# Tuning an antibody Fv against a bacterial lipoprotein

The target is a bacterial periplasmic or secreted lipoprotein, possibly a single domain of it.

Target: MGTIPVLKPSEVSAILERLGFAVTRQRGSHKQFRHPDGRGTTVPFHKGRDISPILLRQIAHDISMNIEDFLSHKK

Starting Fv: VH: QVQLQQPGAELVKPGTSMKLSCKASGYTFTSGAMHWVKQRPGQGLEWIGMIPADTGGAKYNENFKSKATLTVDKSSSTAYMQFSSLTSEDSAVYYCVRYYFDPYNPKIENSYWGQGTTLTVSS VL: DIVLTQSPASLAVSLGQRATISCRASESLDDDDFYELHWYQQKPGQPPKLLIFRISYLQSGIPVRFSGSGSRTDFTLTINPVEADDVATYYCHQESPHHSTFGSGTKLEIK

Modelled complex:
Amino acid sequence: MGTIPVLKPSEVSAILERLGFAVTRQRGSHKQFRHPDGRGTTVPFHKGRDISPILLRQIAHDISMNIEDFLSHKK
Amino acid sequence: QVQLQQPGAELVKPGTSMKLSCKASGYTFTSGAMHWVKQRPGQGLEWIGMIPADTGGAKYNENFKSKATLTVDKSSSTAYMQFSSLTSEDSAVYYCVRYYFDPYNPKIENSYWGQGTTLTVSS
Amino acid sequence: DIVLTQSPASLAVSLGQRATISCRASESLDDDDFYELHWYQQKPGQPPKLLIFRISYLQSGIPVRFSGSGSRTDFTLTINPVEADDVATYYCHQESPHHSTFGSGTKLEIK
Repeated sequence: MGTIPVLKPSEVSAILERLGFAVTRQRGSHKQFRHPDGRGTTVPFHKGRDISPILLRQIAHDISMNIEDFLSHKK
Repeated sequence: QVQLQQPGAELVKPGTSMKLSCKASGYTFTSGAMHWVKQRPGQGLEWIGMIPADTGGAKYNENFKSKATLTVDKSSSTAYMQFSSLTSEDSAVYYCVRYYFDPYNPKIENSYWGQGTTLTVSS
Repeated sequence: DIVLTQSPASLAVSLGQRATISCRASESLDDDDFYELHWYQQKPGQPPKLLIFRISYLQSGIPVRFSGSGSRTDFTLTINPVEADDVATYYCHQESPHHSTFGSGTKLEIK
């Protein structure tokens, strides 16, 4: 297993959008993403704060995807 | 015209394993997830779990983790639920369900149910 | 996990009268947890049919005599007026990305 990167919130958002998720709610600095099939996850969008490997794994888990496949959609 | 086709009935002996099928048509199978629901005779509905057809990463109700395994076959647009070891408590109707909502229009949501498979576990 | 408790378990109502079915959630559904509340109708030998989604939105093809309301932990399905075709069992349903829970069910009969 390779090293899991740190990504910007905008990069995580772009991956989720490529996977068919859309922002459906924003509460403060947190954006809630949902898929038409009912899957969902939350991404914190704090200025100057990147998304940790631990949170990336949780996001992938939330959407029923392994982290390697999730990261393969980064561009 | 979303359709979920399930066998009407299955009769099996206790202690065997069994794989129930749900063949989907009328939408892109890999665009969504399949859910499964149990209903015992004269009783309520229990959510078993769900499986996204593109990833195969199933999620389960805790009560069903040791009983059921969810899989998909993308080439035939078919979802499956396999039982580990059947008992009389598994006798029920089993539904597959496709949920859909539009994340950009909160007034658009649908659920599409198969007709259900009546599973009877009897010696 | 969220538990949905419906009351009453069964209900007999005269034609033309009002039926009220309650659903109580074990924790608030107004949180960040993506919880949505729906109502289903089920007749014997048929799969459940979606009546109301997201508390109060009426599904296409469902008569306006069905309505839903509520917030947080307390939700209500109202049928007014009750007609003979409404004999069925009614379920509330909580849906979220991680879990789905159905209420205990309420059987409606005509007296």

Every structure and binding effect here is a model's prediction, and none is an experimental finding.

## The light chain and the R34 face

The first mutant is L:D32E+L:F34Y, and its predicted binding is worse than the starting design's. (H: and L: mark the heavy and light chains, each numbered sequentially; bare residues are the target's.) L:F34 lies against Q32, R34 and T41, whereas the tyrosine keeps only R34, to which it hydrogen-bonds. L:E32 gives up a faint touch on R25 for a backbone hydrogen bond to T42, and H:G57 loses its bond to S64. The new polar contacts apparently do not repay the losses.

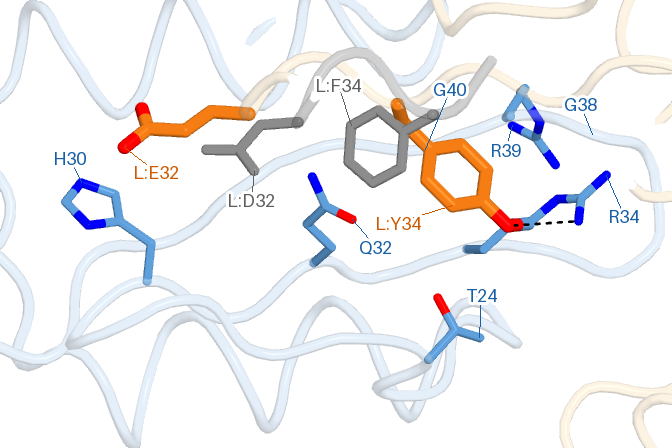
L:D32E+L:F34Y near Q32 and R34, with old side chains in gray, new ones in orange and target residues in blue. In every panel, a dashed line is a polar contact in that particular model; the text counts only contacts that most of the models share.

The computed affinity of L:F34L comes out behind the current lead, still the starting design. Leucine keeps Q32 and T41 and adds G40, but lets go of R34, although L:E36 gains a salt bridge there. A flat ring probably suits that arginine better than a branched chain.

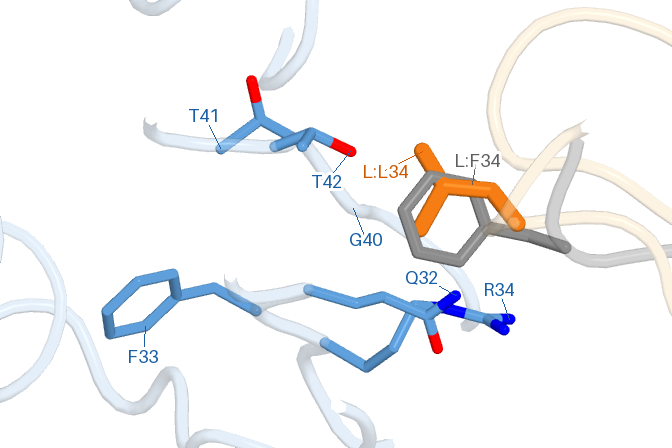
L:F34L among Q32, R34, G40 and T41.

L:D32Y+L:P97I seems to leave predicted complex formation about unchanged, so the lead stays. The tyrosine reaches H30 and T42, while position L:97 moves from R34, R39 and G40 to T41 and D62. L:F34 loses its contacts, but L:Y35 settles onto R34 and G40, so one aromatic may be standing in for another.

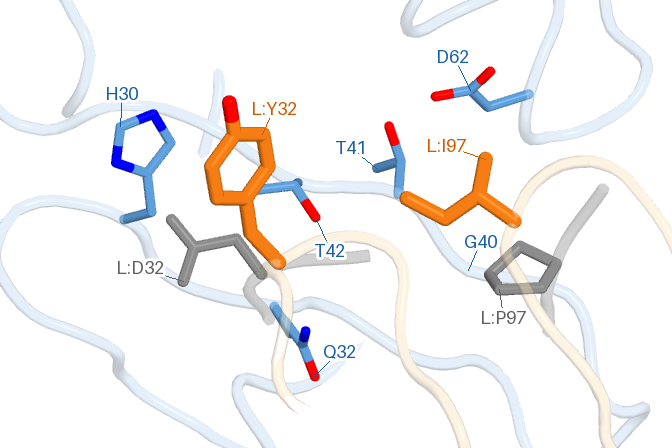
L:D32Y+L:P97I near H30, T41, T42 and D62, with the old binder laid onto the new pose.

## The heavy-chain loops, from P36 to S64

Modelled binding worsens with H:S31N+H:Y104W. Tryptophan rests on A22 just as tyrosine does, and asparagine, like serine, only skims the D37 loop. The extra bulk finds no new partner, but the contacts do not explain the decline.

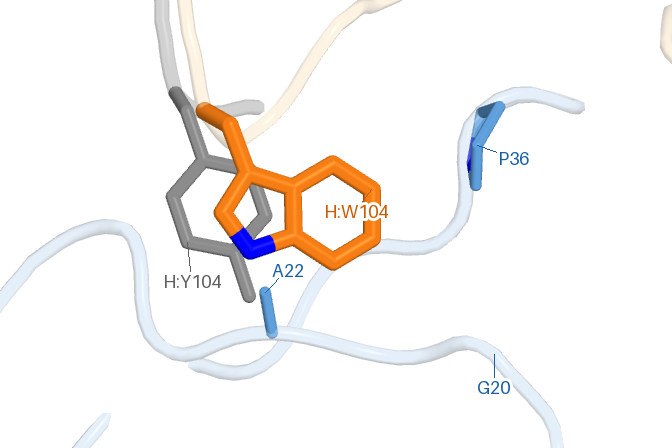
H:Y104W beside G20, A22 and P36.

The predicted affinity of H:T55S+H:K59Y+L:F34I falls far behind the current lead. In the lead, H:T55 and H:K59 hydrogen-bond to the backbones of S64 and D62, and L:F34 covers R34. The mutant, altered on both sides of the interface, has no reliable placement, so I cannot apportion the damage.

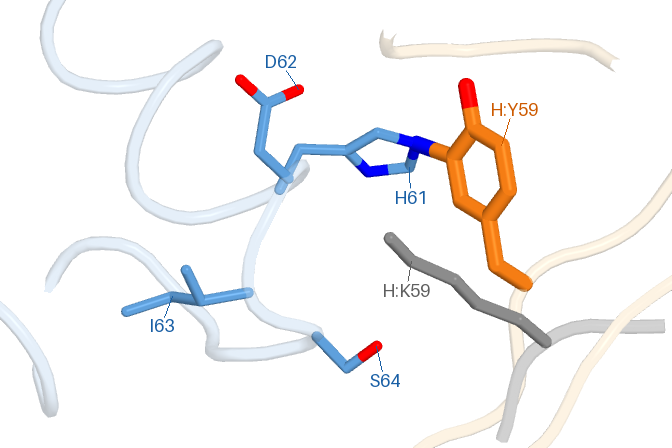
H:K59Y beside H61, D62 and S64.

In the model, H:M50L+H:Y99F+H:F101W strongly disfavors complex formation. H:M50 normally leans on R39, H:Y99 grazes P36 and D37, and H:F101 lies along R34 to P36, bonding backbone to backbone with P36. These swaps look conservative, yet no convincing complex emerges, perhaps because the center is sensitive to shape.

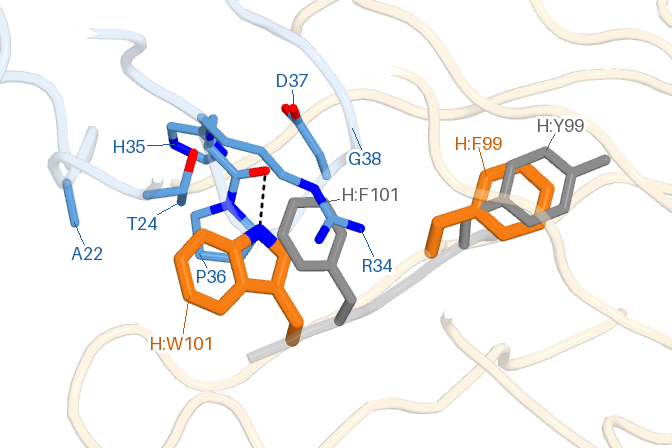
H:Y99F+H:F101W along the stretch from R34 to G38.

Binding is expected to worsen sharply with H:H35Y+L:D32G+L:E36M. All three original residues touch the target only lightly; H:Y35 loses even that touch on D37, and the light-chain pair stays marginal. The clearer losses are in CDR-H2, where H:M50 leaves R39 and both H:P52 and H:T55 lose contacts with S64. The larger ring may displace that loop, and shedding two acids near R25 and R34 could also cost attraction.

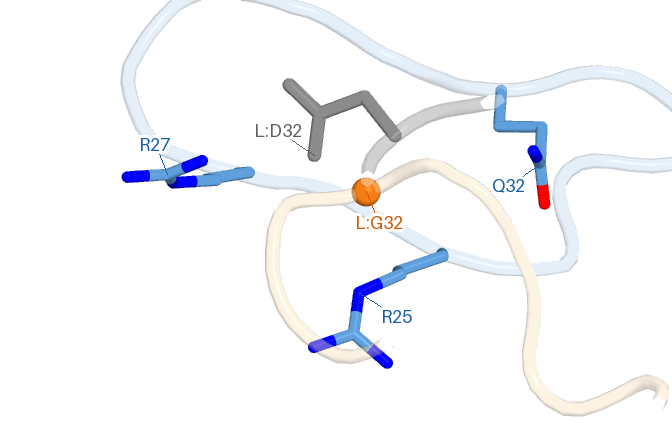
L:D32G near R25, R27 and Q32.

## The D62–S64 edge

For H:K59T+L:P97F, computed affinity comes out behind the current lead. Threonine hydrogen-bonds to S64 but no longer reaches the D62 backbone as lysine does. Phenylalanine trades the proline's contacts with R34 and R39 for T41 and D62, and H:G57 loses its bond to S64. Either swap could be responsible.

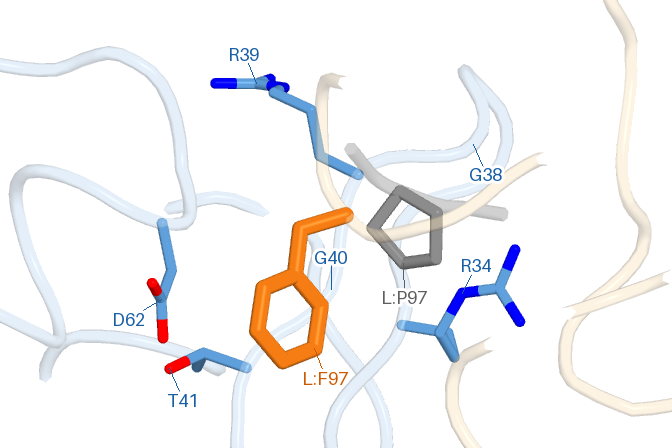
L:P97F among R34, G40, T41 and D62.

H:K59N alone is predicted to disfavor complex formation. Asparagine drops D62 and only brushes S64, and the bonds from H:T55 and H:G57 to S64 go too; a new bond from L:H98 to D62 does not make up for it. D62 sits near the end of a helix, where exposed carbonyls welcome a long, positive donor. That would fit the poor showing of the tyrosine and threonine mutants as well.

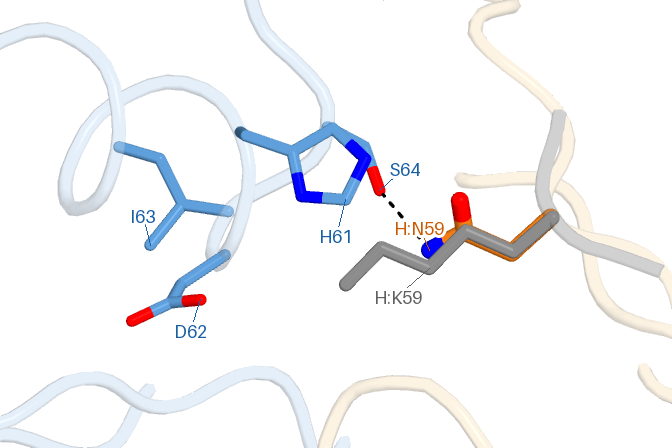
H:K59N beside H61, D62 and S64.

## The D37 loop and the S64 corner

Predicted binding worsens greatly with H:G32W+H:F101D+L:D30N. In the lead, H:G32 and L:D30 just graze D37 and R27, while H:F101 covers R34 to P36. The mutant cannot be placed with confidence. A carboxylate against P36 and near D37 is a plausible culprit, though the other swaps are not cleared.

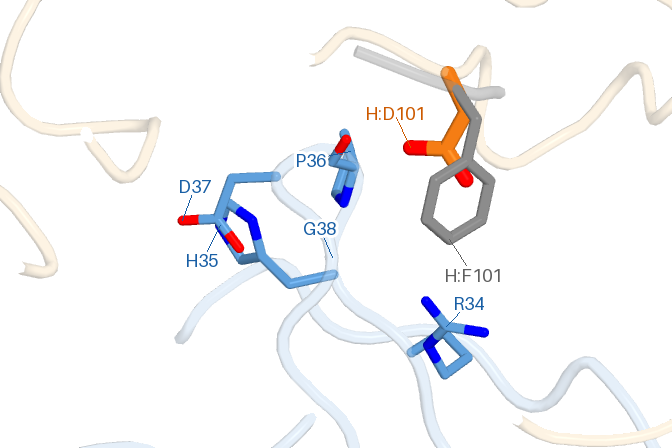
H:F101D near R34, P36 and D37, with the mutant laid onto the earlier design's pose.

The modelled affinity of H:P52G+H:T55R lands far behind the current lead. H:P52 fits against R39 and S64, and H:T55 bonds to the S64 backbone while touching M65. No dependable pose survives. Glycine probably loosens the loop, and arginine may be too long to replace a small hydroxyl donor.

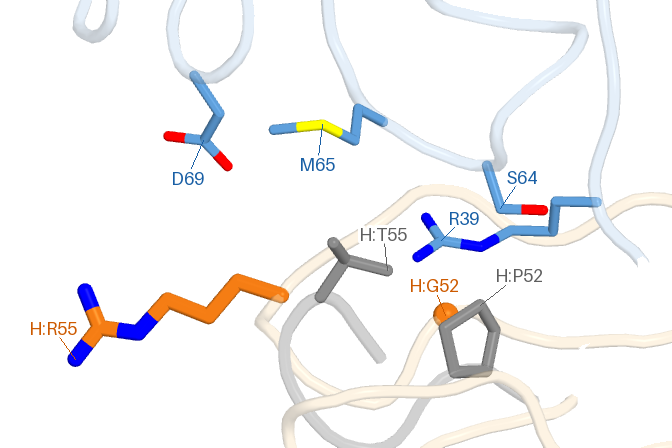
H:P52G+H:T55R near R39, S64 and M65.

H:S31V+H:G32S appears to disfavor the computed complex. Before and after, H:31 skims H35 and D37, and H:32 skims D37. The only gain is a distant backbone bond from L:D31 to R27, so the contacts leave this result unexplained.

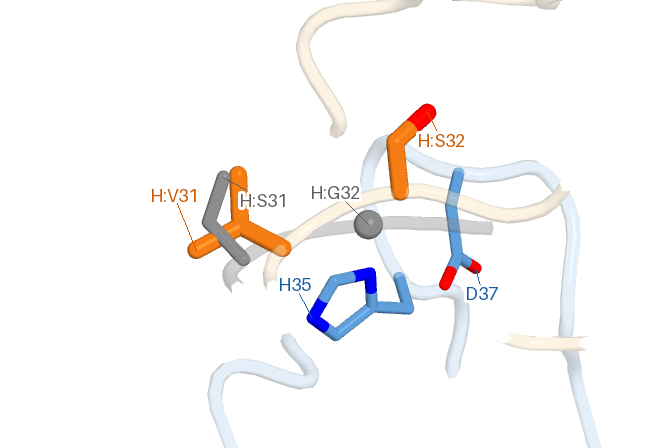
H:S31V+H:G32S facing H35 and D37.

With H:G57Y, predicted binding improves, and this mutant becomes the current lead. Glycine offers only a backbone bond to S64, whereas tyrosine spreads over S64, M65 and N66, and H:K59 now touches H61. Across the interface, L:E36 replaces L:E95 as the salt-bridge partner of R34, and H:F101 slips off H35. The likely benefit is a broad ring covering surface that glycine leaves bare.

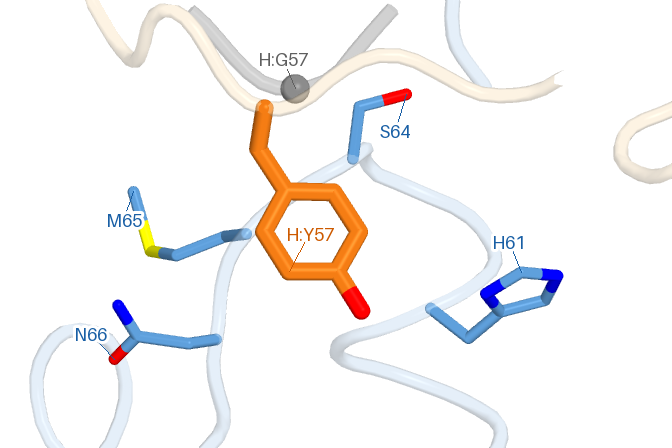
H:G57Y beside S64, M65 and N66.

## The center of the interface and its flanks

The expected affinity of H:P103I+L:E95Q comes out ahead of the current lead, and both swaps are carried forward. Proline touches A22 and P36; isoleucine adds F21, R34 and H35, as H:F101 withdraws from T24 and R34. L:E95, by now only grazing G38, becomes a glutamine that rests on it and makes a backbone hydrogen bond with R34. H:A33, H:H35 and H:Y99 close in on D37, though a salt bridge from H:D54 to R39 is lost. Fuller nonpolar packing and less negative charge near the D37 loop could both contribute.

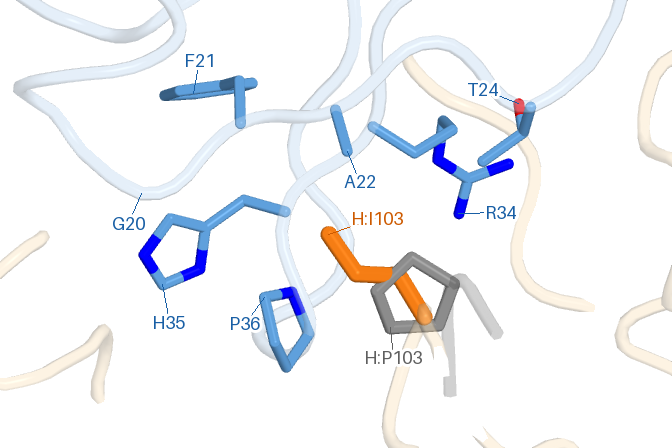
H:P103I among F21, A22, R34, H35 and P36.

Relative to that lead, H:G32Y+H:T55S+H:F101L is predicted to favor complex formation, and it takes over. Tyrosine lies against H35 and D37, which glycine hardly reaches. Serine preserves the threonine's contacts with S64 and M65, and leucine preserves the backbone bond to P36, while H:I103 loses F21. The tyrosine is the most visible gain, but it is not tested alone. Serine is evidently tolerated at H:55 here, despite its part in an earlier, much poorer mutant.

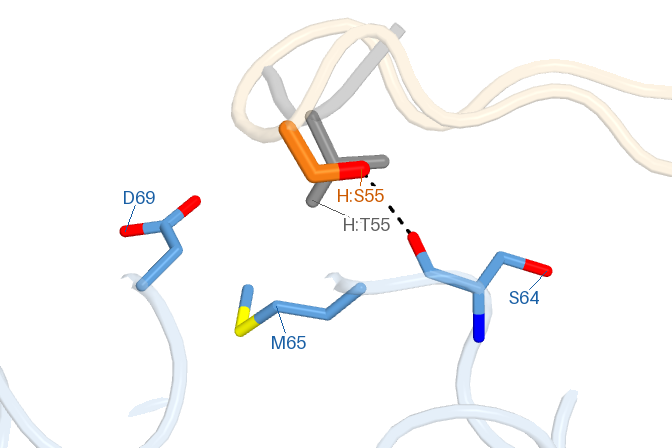
H:T55S beside S64, M65 and D69.

Modelled binding worsens with H:Y32G+H:L101F+H:I103P, which restores three starting residues and is not kept. Phenylalanine picks up R34, P36 and G38, but proline holds only P36, and glycine gives up the packing on H35 and D37. The hydrogen bonds from H:S31, H:A33 and H:H35 to that loop also vanish. This supports the three lead residues as a set, without ranking them.

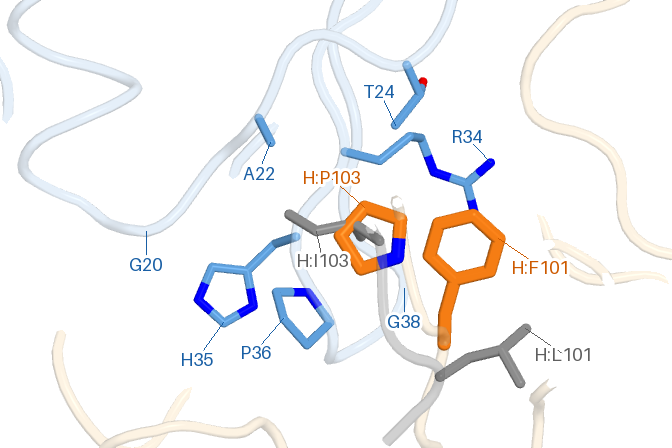
H:L101F+H:I103P near A22, R34, P36 and G38.

The computed affinity of H:P52E drops far behind the current lead. Proline sits against R39 and S64; with glutamate, no credible pose is found, despite the nearby arginine. Since the glycine-bearing mutant also fares badly, the site probably needs proline's compact ring and backbone restraint more than a complementary charge.

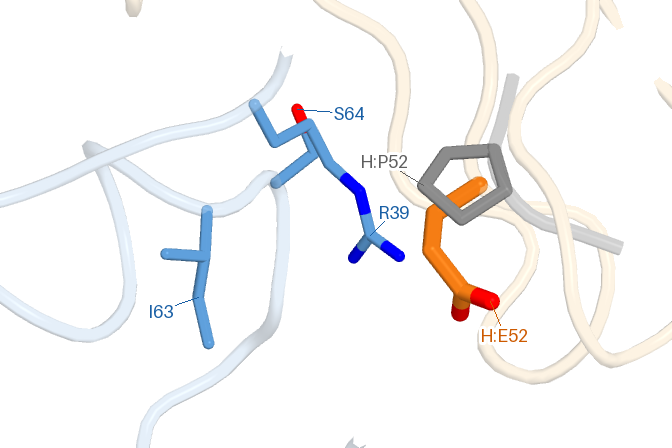
H:P52E near R39, I63 and S64.

## What the target wants

The best design carries H:G32Y+H:T55S+H:G57Y+H:F101L+H:P103I+L:E95Q. Its predicted binding is far better than the start's, and its interface is modelled with confidence.

Final Fv: VH: QVQLQQPGAELVKPGTSMKLSCKASGYTFTSYAMHWVKQRPGQGLEWIGMIPADSGYAKYNENFKSKATLTVDKSSSTAYMQFSSLTSEDSAVYYCVRYYLDIYNPKIENSYWGQGTTLTVSS VL: DIVLTQSPASLAVSLGQRATISCRASESLDDDDFYELHWYQQKPGQPPKLLIFRISYLQSGIPVRFSGSGSRTDFTLTINPVEADDVATYYCHQQSPHHSTFGSGTKLEIK

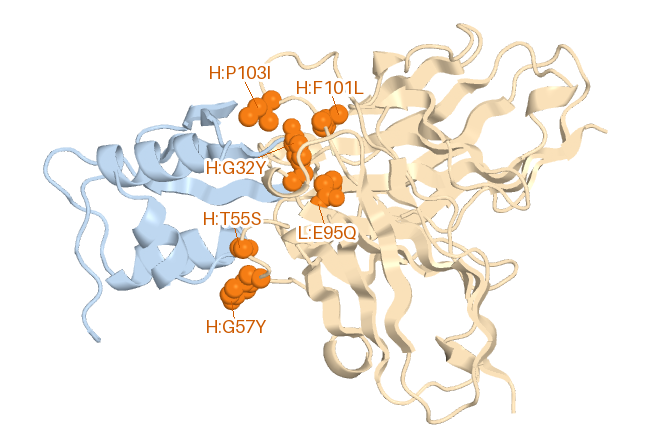
The whole final complex, with the target in pale blue, the binder in pale orange and side chains that differ from the start as orange spheres.

The predictions favor a close grip on the stretch from H35 to G38. Hydrogen bonds come from H:S31, H:A33, H:H35 and the backbone of H:101, while tyrosines at H:32, H:99 and H:100 provide cover. Beside them, a branched hydrophobic residue at H:103 spans A22 and R34 to P36, with leucine sufficing at H:101 and neutral glutamine at L:95. These preferences come from combined swaps.

Around R39 and S64, the model favors H:M50, proline at H:52, a small hydroxyl at H:55, tyrosine at H:57 and lysine at H:59, reaching the H61 and D62 backbone. Single swaps back the proline, tyrosine and lysine, so these are the firmest lessons. In the final light chain, the acids L:D33 and L:E36 pair with R25 and R34, while L:P97 and L:H98 rest on R34 and D62, respectively.

The predictions argue against replacing H:P52, shortening H:K59 or putting leucine at L:34. Less certainly, they warn against an acid or tryptophan at H:101, tyrosine at H:35 and arginine at H:55. Added bulk looks most useful where it covers new target surface and leaves the existing hydrogen-bond network largely intact.